# An antibody Fv against a bacterial STAS domain

The starting design is an antibody Fv that sits across a patch of helices and loops on a bacterial STAS domain-containing protein.

Target: MSEEFSLTHQVDDTVLIIRTNGYLNDLGAEQVDEICSEHLEKSINKIVINLEQSPLINSIGISILIGVIEAIEESEGALAFTNLTPTNRKTFEMMGLLQFAQPFDKEEEAVAKFKG

Starting design: VH: EVQLVESGAEVKKPGSSVKVSCKASGYTFNDYAYHWVRQAPGQGLEWMGGIIPLFGAIYYAQKFQGRVTITADESTSTAYMELSSLRSEDTAVYYCARSDWSNSARLDVWGQGTTVTVSS VL: QSALTQPASVSGSLGQSVTISCTGTSSDVVAYMPISWYQQHPGKAPNLMIYESTRASGVSNRFSGSKSGNTASLTISGLQAEDEADYYCSSEIDVLVNVFGGGTKLTVL

Here is the predicted structure of the unmutated complex.
Amino acid sequence: MSEEFSLTHQVDDTVLIIRTNGYLNDLGAEQVDEICSEHLEKSINKIVINLEQSPLINSIGISILIGVIEAIEESEGALAFTNLTPTNRKTFEMMGLLQFAQPFDKEEEAVAKFKG
Amino acid sequence: EVQLVESGAEVKKPGSSVKVSCKASGYTFNDYAYHWVRQAPGQGLEWMGGIIPLFGAIYYAQKFQGRVTITADESTSTAYMELSSLRSEDTAVYYCARSDWSNSARLDVWGQGTTVTVSS
Amino acid sequence: QSALTQPASVSGSLGQSVTISCTGTSSDVVAYMPISWYQQHPGKAPNLMIYESTRASGVSNRFSGSKSGNTASLTISGLQAEDEADYYCSSEIDVLVNVFGGGTKLTVL
Repeated sequence: MSEEFSLTHQVDDTVLIIRTNGYLNDLGAEQVDEICSEHLEKSINKIVINLEQSPLINSIGISILIGVIEAIEESEGALAFTNLTPTNRKTFEMMGLLQFAQPFDKEEEAVAKFKG
Repeated sequence: EVQLVESGAEVKKPGSSVKVSCKASGYTFNDYAYHWVRQAPGQGLEWMGGIIPLFGAIYYAQKFQGRVTITADESTSTAYMELSSLRSEDTAVYYCARSDWSNSARLDVWGQGTTVTVSS
Repeated sequence: QSALTQPASVSGSLGQSVTISCTGTSSDVVAYMPISWYQQHPGKAPNLMIYESTRASGVSNRFSGSKSGNTASLTISGLQAEDEADYYCSSEIDVLVNVFGGGTKLTVL
């Protein structure tokens, strides 16, 4: 079951928090990329992506997230994914996303890590 | 030229296994994902599973989980599909196909198909 | 049952237009997932025709793809005898995981 994709974002101190809702396909992942790019231009390079409401992702979505990771790495920033399903955690591990990005069970843990 | 060439037709008995190969040529093997799609006589296309060799990432359709094994050998630019515990219902043409997994889901190049017949 | 539903058959006369539909059984599948269309002549492998609204290399501009809501459509204008074939829609519903519609046999009258 899927919903129309949406996201919210906020900056908490110096950490960008993105919360996605819905299918993380090319359209969804492009919106994440856009928000990340905008904040990287403002030197906000510690980013938390909460996927609690995005249990489905396709290969194009993964490919775009790899590009987001590369952009954050180039800015010497940090990226966390939170609330990964067991399936998505395995996929992210197999496809190398977790070599740079840190997984956390909960958003609050990732935000605390990046603030502190 | 870009092509996928599959191994030849097979006749198998129920309970046995079949392994079909898919040799890629004309491009860089690891730039693509490889899919297996079958078609029983008079029936539609049925996706079985796929692999992204660059990452060793392998996915199976739920229907075939436990009976299908998909592998790739980048040194020979060849993808493989093995289906075990064959039944008469597994009689079909087995296609391999590739996708540019990072840009689209489309299956832009297909092998010629391998006919597998399961009969006692 | 497939996540994508197609009519079993459609027909059209030479020179006319025909539309083949592909509807998601879940309300959001087609609306949010890219749809591909494949043509298959008897005894041959499928051929990619369209990805979303983009034609594959070498495909006649008589073929077009569109979407409205949870339904994708393949439209073939100026029907020719060679267009008589089976047509499948497909989508990637998870990483690498593909689903095909049941297929539509097009008869050219």

All structures and effects on binding here are computational calls on a predicted interface, not measurements. Numbering runs sequentially along each chain and follows no antibody scheme.

The heavy chain covers the helices. Its Ile52, Phe55 and Trp101 gather around target Met95, while its Tyr59 hydrogen-bonds to target Thr91. The light chain mostly takes the loops, with Met33 against target Tyr23 and Val95 paired backbone to backbone with target Ile57. The chains meet at target Ser59, which hydrogen-bonds to light Glu92 and the backbone of heavy Trp101.

## The heavy loops over the helices

Round 1 evaluates heavy W101L/A105I, which is predicted to hurt binding badly. Heavy Trp101 lies against target Ser59, Ser63 and Met95, whereas heavy Ala105 only grazes target Ile60. The variant has no reliable placement. Losing the broad indole is a plausible cause, but the two replacements cannot be separated.

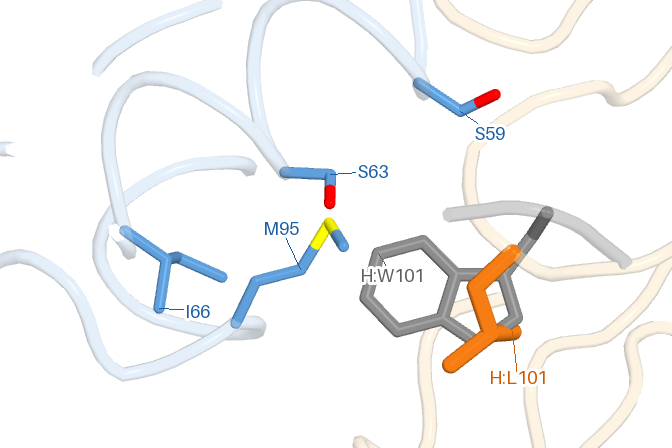
Heavy W101L laid onto the earlier pose near target Ser59, Ser63, Ile66 and Met95, with the old side chain gray, the new one orange and the target blue. Each close-up shows one of several predicted models, with close polar atoms joined by dashes; the discussion ignores those that don't recur across predictions.

The short version for round 2, heavy Y59Q/W101H: likely much worse binding. Heavy Tyr59 offers a hydrogen bond to target Thr91 and a ring against target Met94. Glutamine removes that ring, histidine shrinks the one at heavy 101, and no convincing pose remains, perhaps because too much nonpolar surface goes at once.

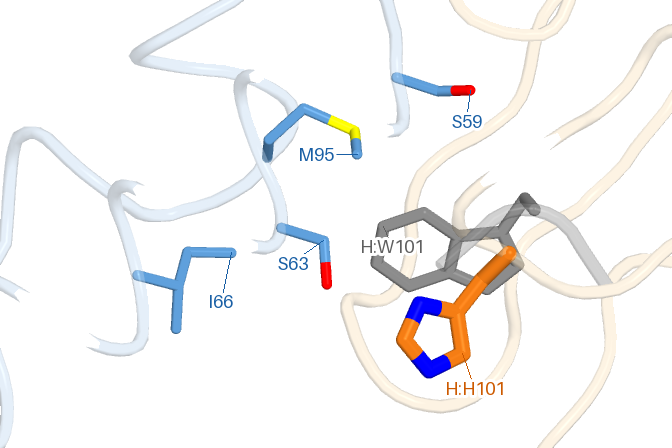
Heavy W101H beside target Ser59, Ser63, Ile66 and Met95.

In round 3, heavy F55Y/light I93P is compared with the running best, still the start, and its predicted binding is equivalent. Tyrosine covers target Met95 as phenylalanine does, and light 93 stays marginal. Contacts along CDR-H3 shuffle without apparent benefit.

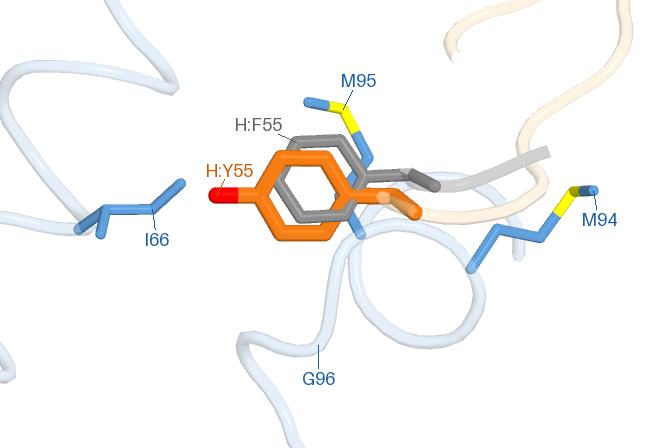
Heavy F55Y with target Ile66, Met94, Met95 and Gly96.

For heavy S104D, in round 4, the modelled interface binds no differently. Serine and aspartate both just brush target Ile60, so the added charge seems to find no partner.

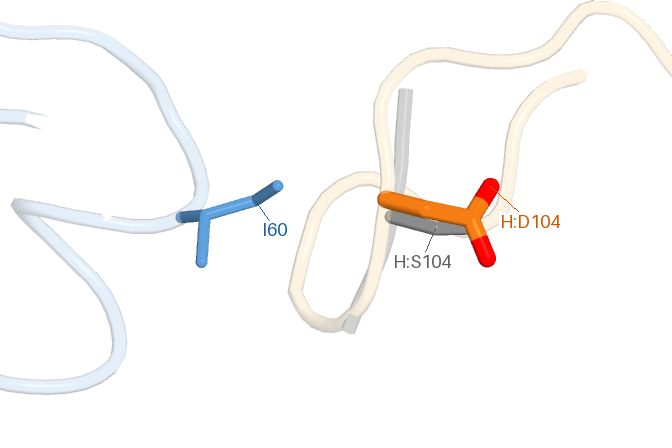
Heavy S104D next to target Ile60.

## The light-chain flank and CDR-H3

Bottom line on round 5, light M33I/L96F: improved predicted binding, and the pair is carried forward. Light Ile33 keeps methionine's contact with target Tyr23 using a stiffer, branched side chain. Light Leu96 skims target Ser59, while its replacement makes no lasting target contact.

CDR-H3 also resettles. Heavy Trp101 trades target Ser59 for Ile66, heavy Asn103 reaches target Ile60, and the heavy Ser104 backbone bonds to target Ser59. Heavy Ser102 loses its bond to target Ser63, and light Val95 leaves target Asn58. The gain may therefore be indirect, and neither replacement can claim it alone.

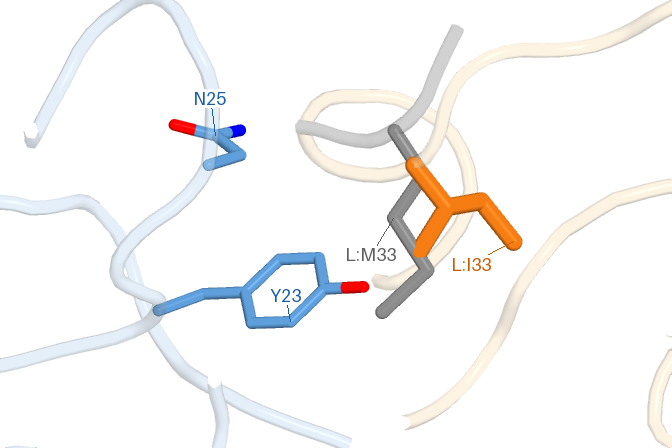
Light M33I beside target Tyr23 and Asn25.

Round 6 tests heavy S102L, which sharply weakens computed binding. The serine sits at the edge of contact with target Ser59, Ile60 and Ser63, and with leucine the Fv cannot be placed confidently. I suspect there is little room this close to the helix.

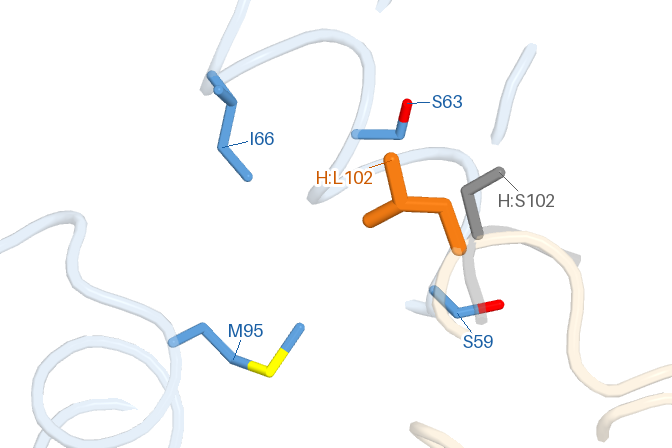
Heavy S102L with target Ser59, Ser63, Ile66 and Met95.

In brief, heavy W101T/light I33W in round 7 is expected to bind far worse. Threonine is too short to span target Ser63, Ile66 and Met95 as the indole does, and tryptophan adds bulk where light Ile33 meets target Tyr23. Either could account for the lack of a settled pose.

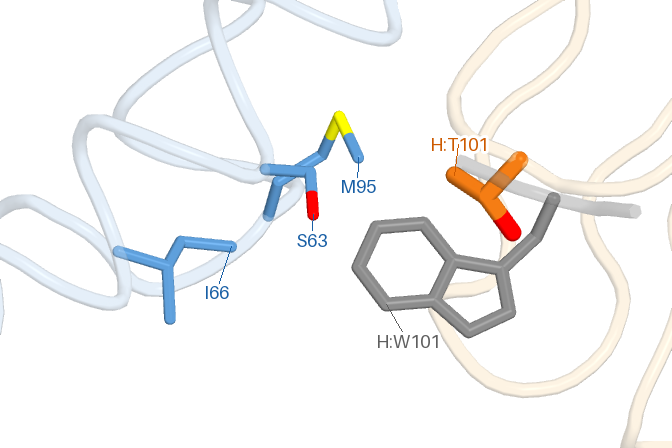
Heavy W101T laid onto the earlier pose, with target Ser63, Ile66 and Met95.

Round 8 sets heavy W101Y/light D94E against the running best, and its modelled binding is judged far worse. Although aromatic, heavy Tyr101 gives up the tryptophan's packing and merely grazes target Ser59. Light 94 remains peripheral, but neighbouring Val95 loses its backbone bond to target Ile57, so both chains appear disturbed.

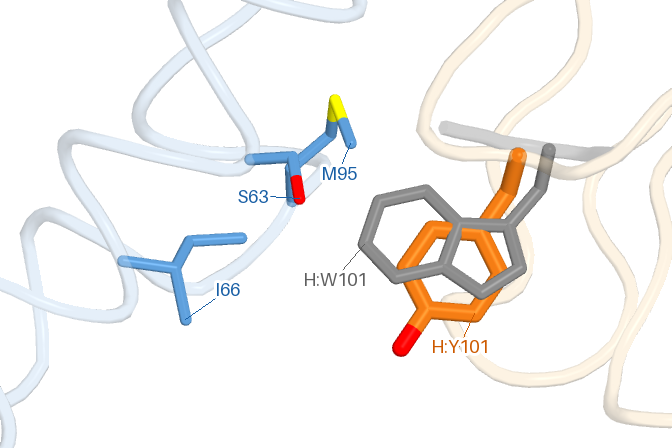
Heavy W101Y near target Ser63, Ile66 and Met95.

With heavy S102P, in round 9, the interface is predicted to bind worse. Proline rests more fully on target Ile60 and Ser63 than serine does, and CDR-L3 gains contacts. However, heavy Tyr59 and Ser104 lose their bonds to target Thr91 and Ser59, and heavy Asn103 leaves target Ile60. Proline's constrained backbone may buy local packing at the expense of the wider fit.

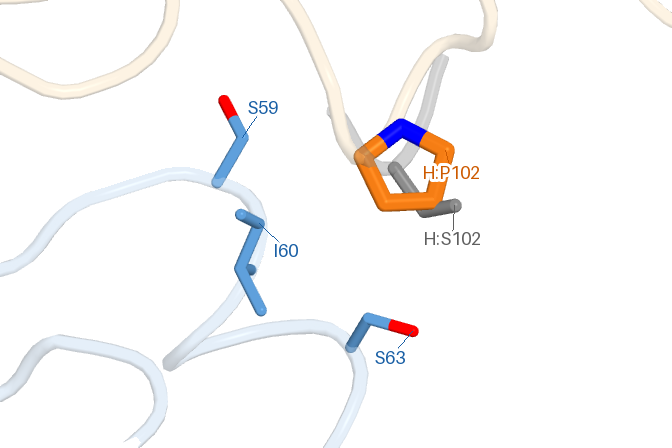
Heavy S102P with target Ser59, Ile60 and Ser63.

The verdict on round 10, light I33V: computed binding is unaffected. Both branched side chains lean on target Tyr23, so the extra carbon seems dispensable. The running best keeps isoleucine.

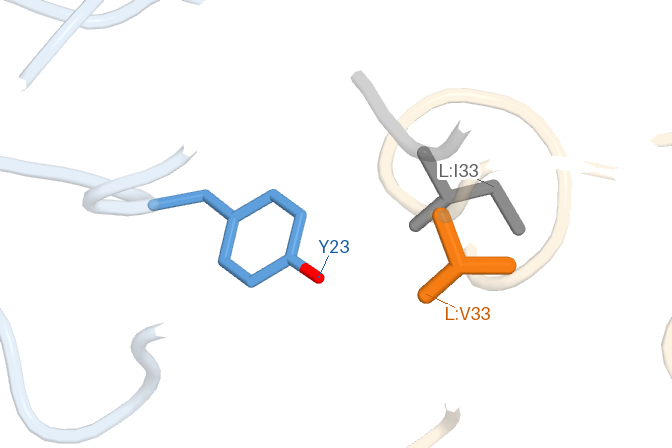
Light I33V beside target Tyr23.

Round 11 evaluates heavy W101N, which severely hurts predicted binding. A small amide replaces the ring lying across target Ser63, Ile66 and Met95, and no dependable pose results. This replacement stands alone, so it ties the loss directly to heavy 101, probably through the hydrophobic surface left uncovered.

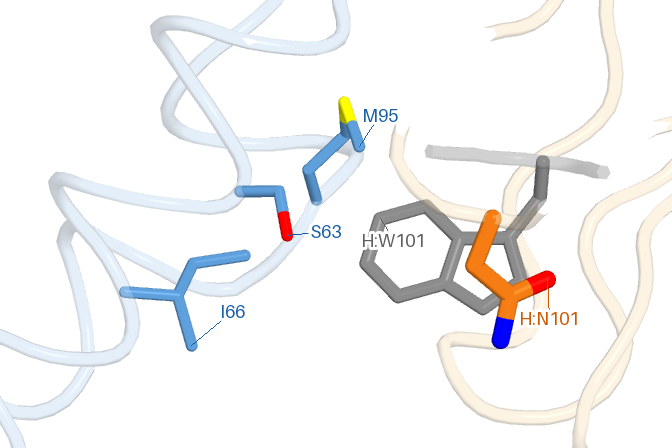
Heavy W101N with target Ser63, Ile66 and Met95.

## CDR-L1 and CDR-H2 at the edges

The short version for round 12, light V29M/Y32R: likely no change in binding. Light 29 lets go of target Met1, and arginine keeps target Tyr23 while dropping the tyrosine's contacts with target Ser2, Glu3 and Glu4. Touching the target's N-terminus appears to be worth little, and the arginine forms no salt bridge there.

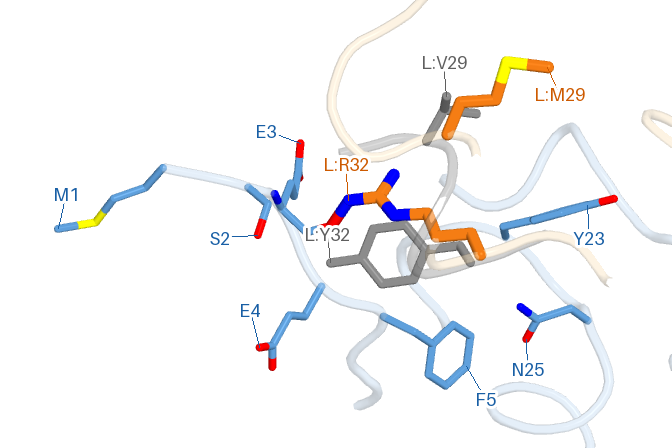
Light V29M/Y32R with target Met1 through Phe5, Tyr23 and Asn25.

In round 13, heavy F55N/light Y32L is weighed against the running best, and its computed binding is far worse. Light Leu32 also drops the N-terminal contacts, but holds target Tyr23 and bonds through its backbone to target Asn25. Heavy Asn55 exchanges packing against target Met95 for a bond to the target Met94 backbone. Heavy Tyr59 loses its bond to target Thr91, though light Val95 regains target Asn58. Given round 12, I suspect the missing ring at heavy 55, although it is not tested alone.

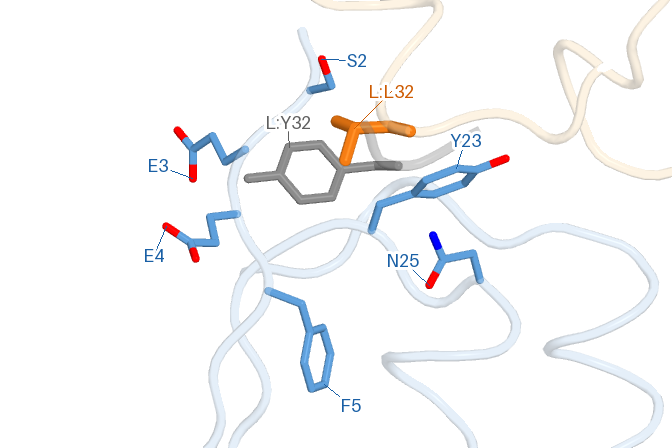
Light Y32L with target Ser2 through Phe5, Tyr23 and Asn25.

## Around target Ser59 and the preceding loop

For heavy S104L, in round 14, the modelled interface binds better, and this becomes the running best. The backbone bond to target Ser59 survives, and leucine now also packs against that residue. Light Val95 recovers target Asn58. Nonpolar bulk may help by sheltering the hydrogen bonds here, which would fit aspartate's lack of benefit in the starting design.

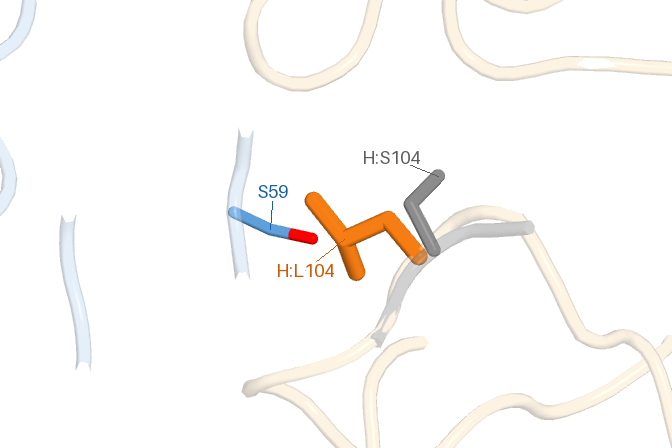
Heavy S104L beside target Ser59.

Bottom line on round 15, light D94R: improved predicted binding, so the arginine is kept. Aspartate by now rests against target Leu56. Arginine preserves that contact and adds a hydrogen bond to target Asn88. Its length probably suits the site, offering an aliphatic stem for packing and a donor at the tip.

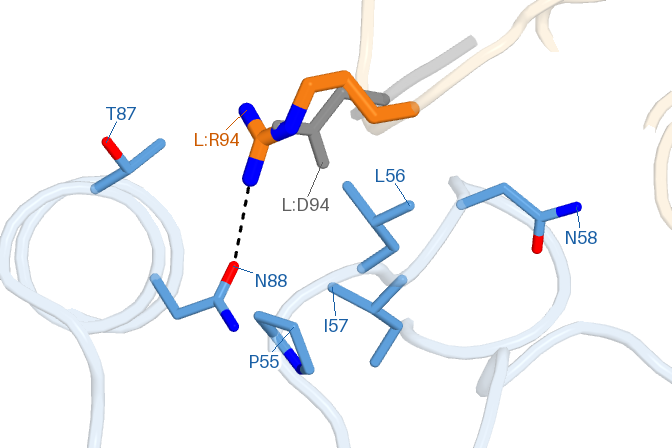
Light D94R with target Pro55 through Asn58, Thr87 and Asn88.

Round 16 tests light E92Y, which is predicted to hurt binding greatly. The glutamate fits against target Asn58 and Ser59, hydrogen-bonding to both the backbone and side chain of the serine. Tyrosine leaves no trustworthy pose, presumably because a bulky phenol cannot reproduce the carboxylate's grip.

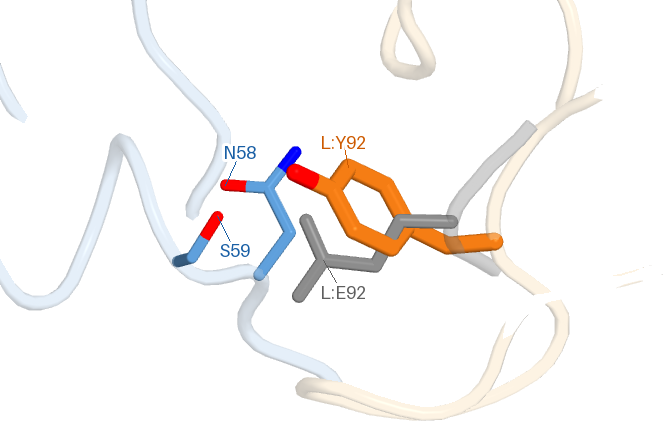
Light E92Y laid onto the earlier pose, with target Asn58 and Ser59.

In short, light Y32S/V95Y in round 17 is expected to leave binding unchanged, and it is not carried forward. Light Ser32 sheds target Glu3 and Glu4 but retains target Tyr23 and Asn25. Light Tyr95 keeps the backbone bond to target Ile57, trading packing there for target Ser59 and Met95. Meanwhile heavy Ala57 leaves target Met94, and light Arg94 loses its bond to target Asn88. Gains and losses may simply cancel.

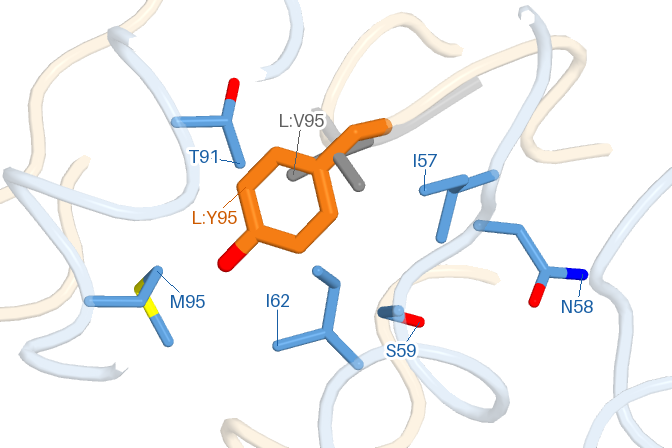
Light V95Y with target Ile57, Asn58, Ser59, Ile62, Thr91 and Met95.

## The whole interface

The overall best is the round 15 design, carrying heavy S104L and light M33I/D94R/L96F. It has a confidently modelled interface and is predicted to bind far better than the start.

Final design: VH: EVQLVESGAEVKKPGSSVKVSCKASGYTFNDYAYHWVRQAPGQGLEWMGGIIPLFGAIYYAQKFQGRVTITADESTSTAYMELSSLRSEDTAVYYCARSDWSNLARLDVWGQGTTVTVSS VL: QSALTQPASVSGSLGQSVTISCTGTSSDVVAYIPISWYQQHPGKAPNLMIYESTRASGVSNRFSGSKSGNTASLTISGLQAEDEADYYCSSEIRVFVNVFGGGTKLTVL

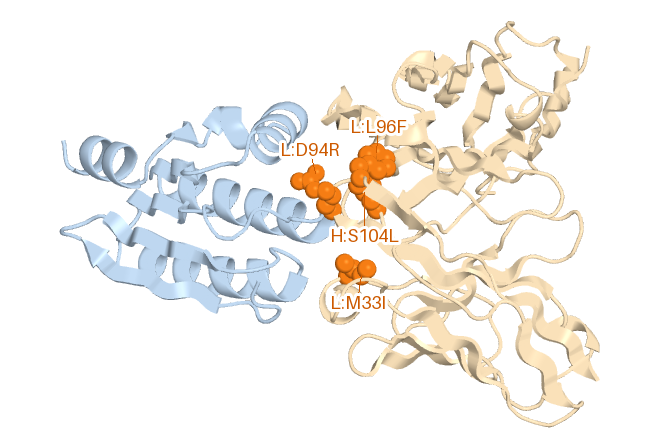
The final complex, with the target pale blue, the binder pale orange and side chains that differ from the start as orange spheres.

The predictions favor hydrophobic cover over target Ile66 and Met95, from tryptophan at heavy 101 supported by heavy Ile52 and probably an aromatic ring at heavy 55. At target Ser59, they favor glutamate at light 92 for hydrogen bonding and leucine at heavy 104 for packing. Arginine suits light 94, between target Leu56 and Asn88, and isoleucine or valine suits light 33, against target Tyr23, at least alongside light Phe96. The bonds from heavy Tyr59 to target Thr91 and from the light 95 backbone to target Ile57 look worth preserving, while contacts with the target's N-terminus look optional.

They argue against shrinking heavy Trp101, even to another aromatic, replacing heavy Ser102 with leucine or proline, or putting a bulky ring at light 92.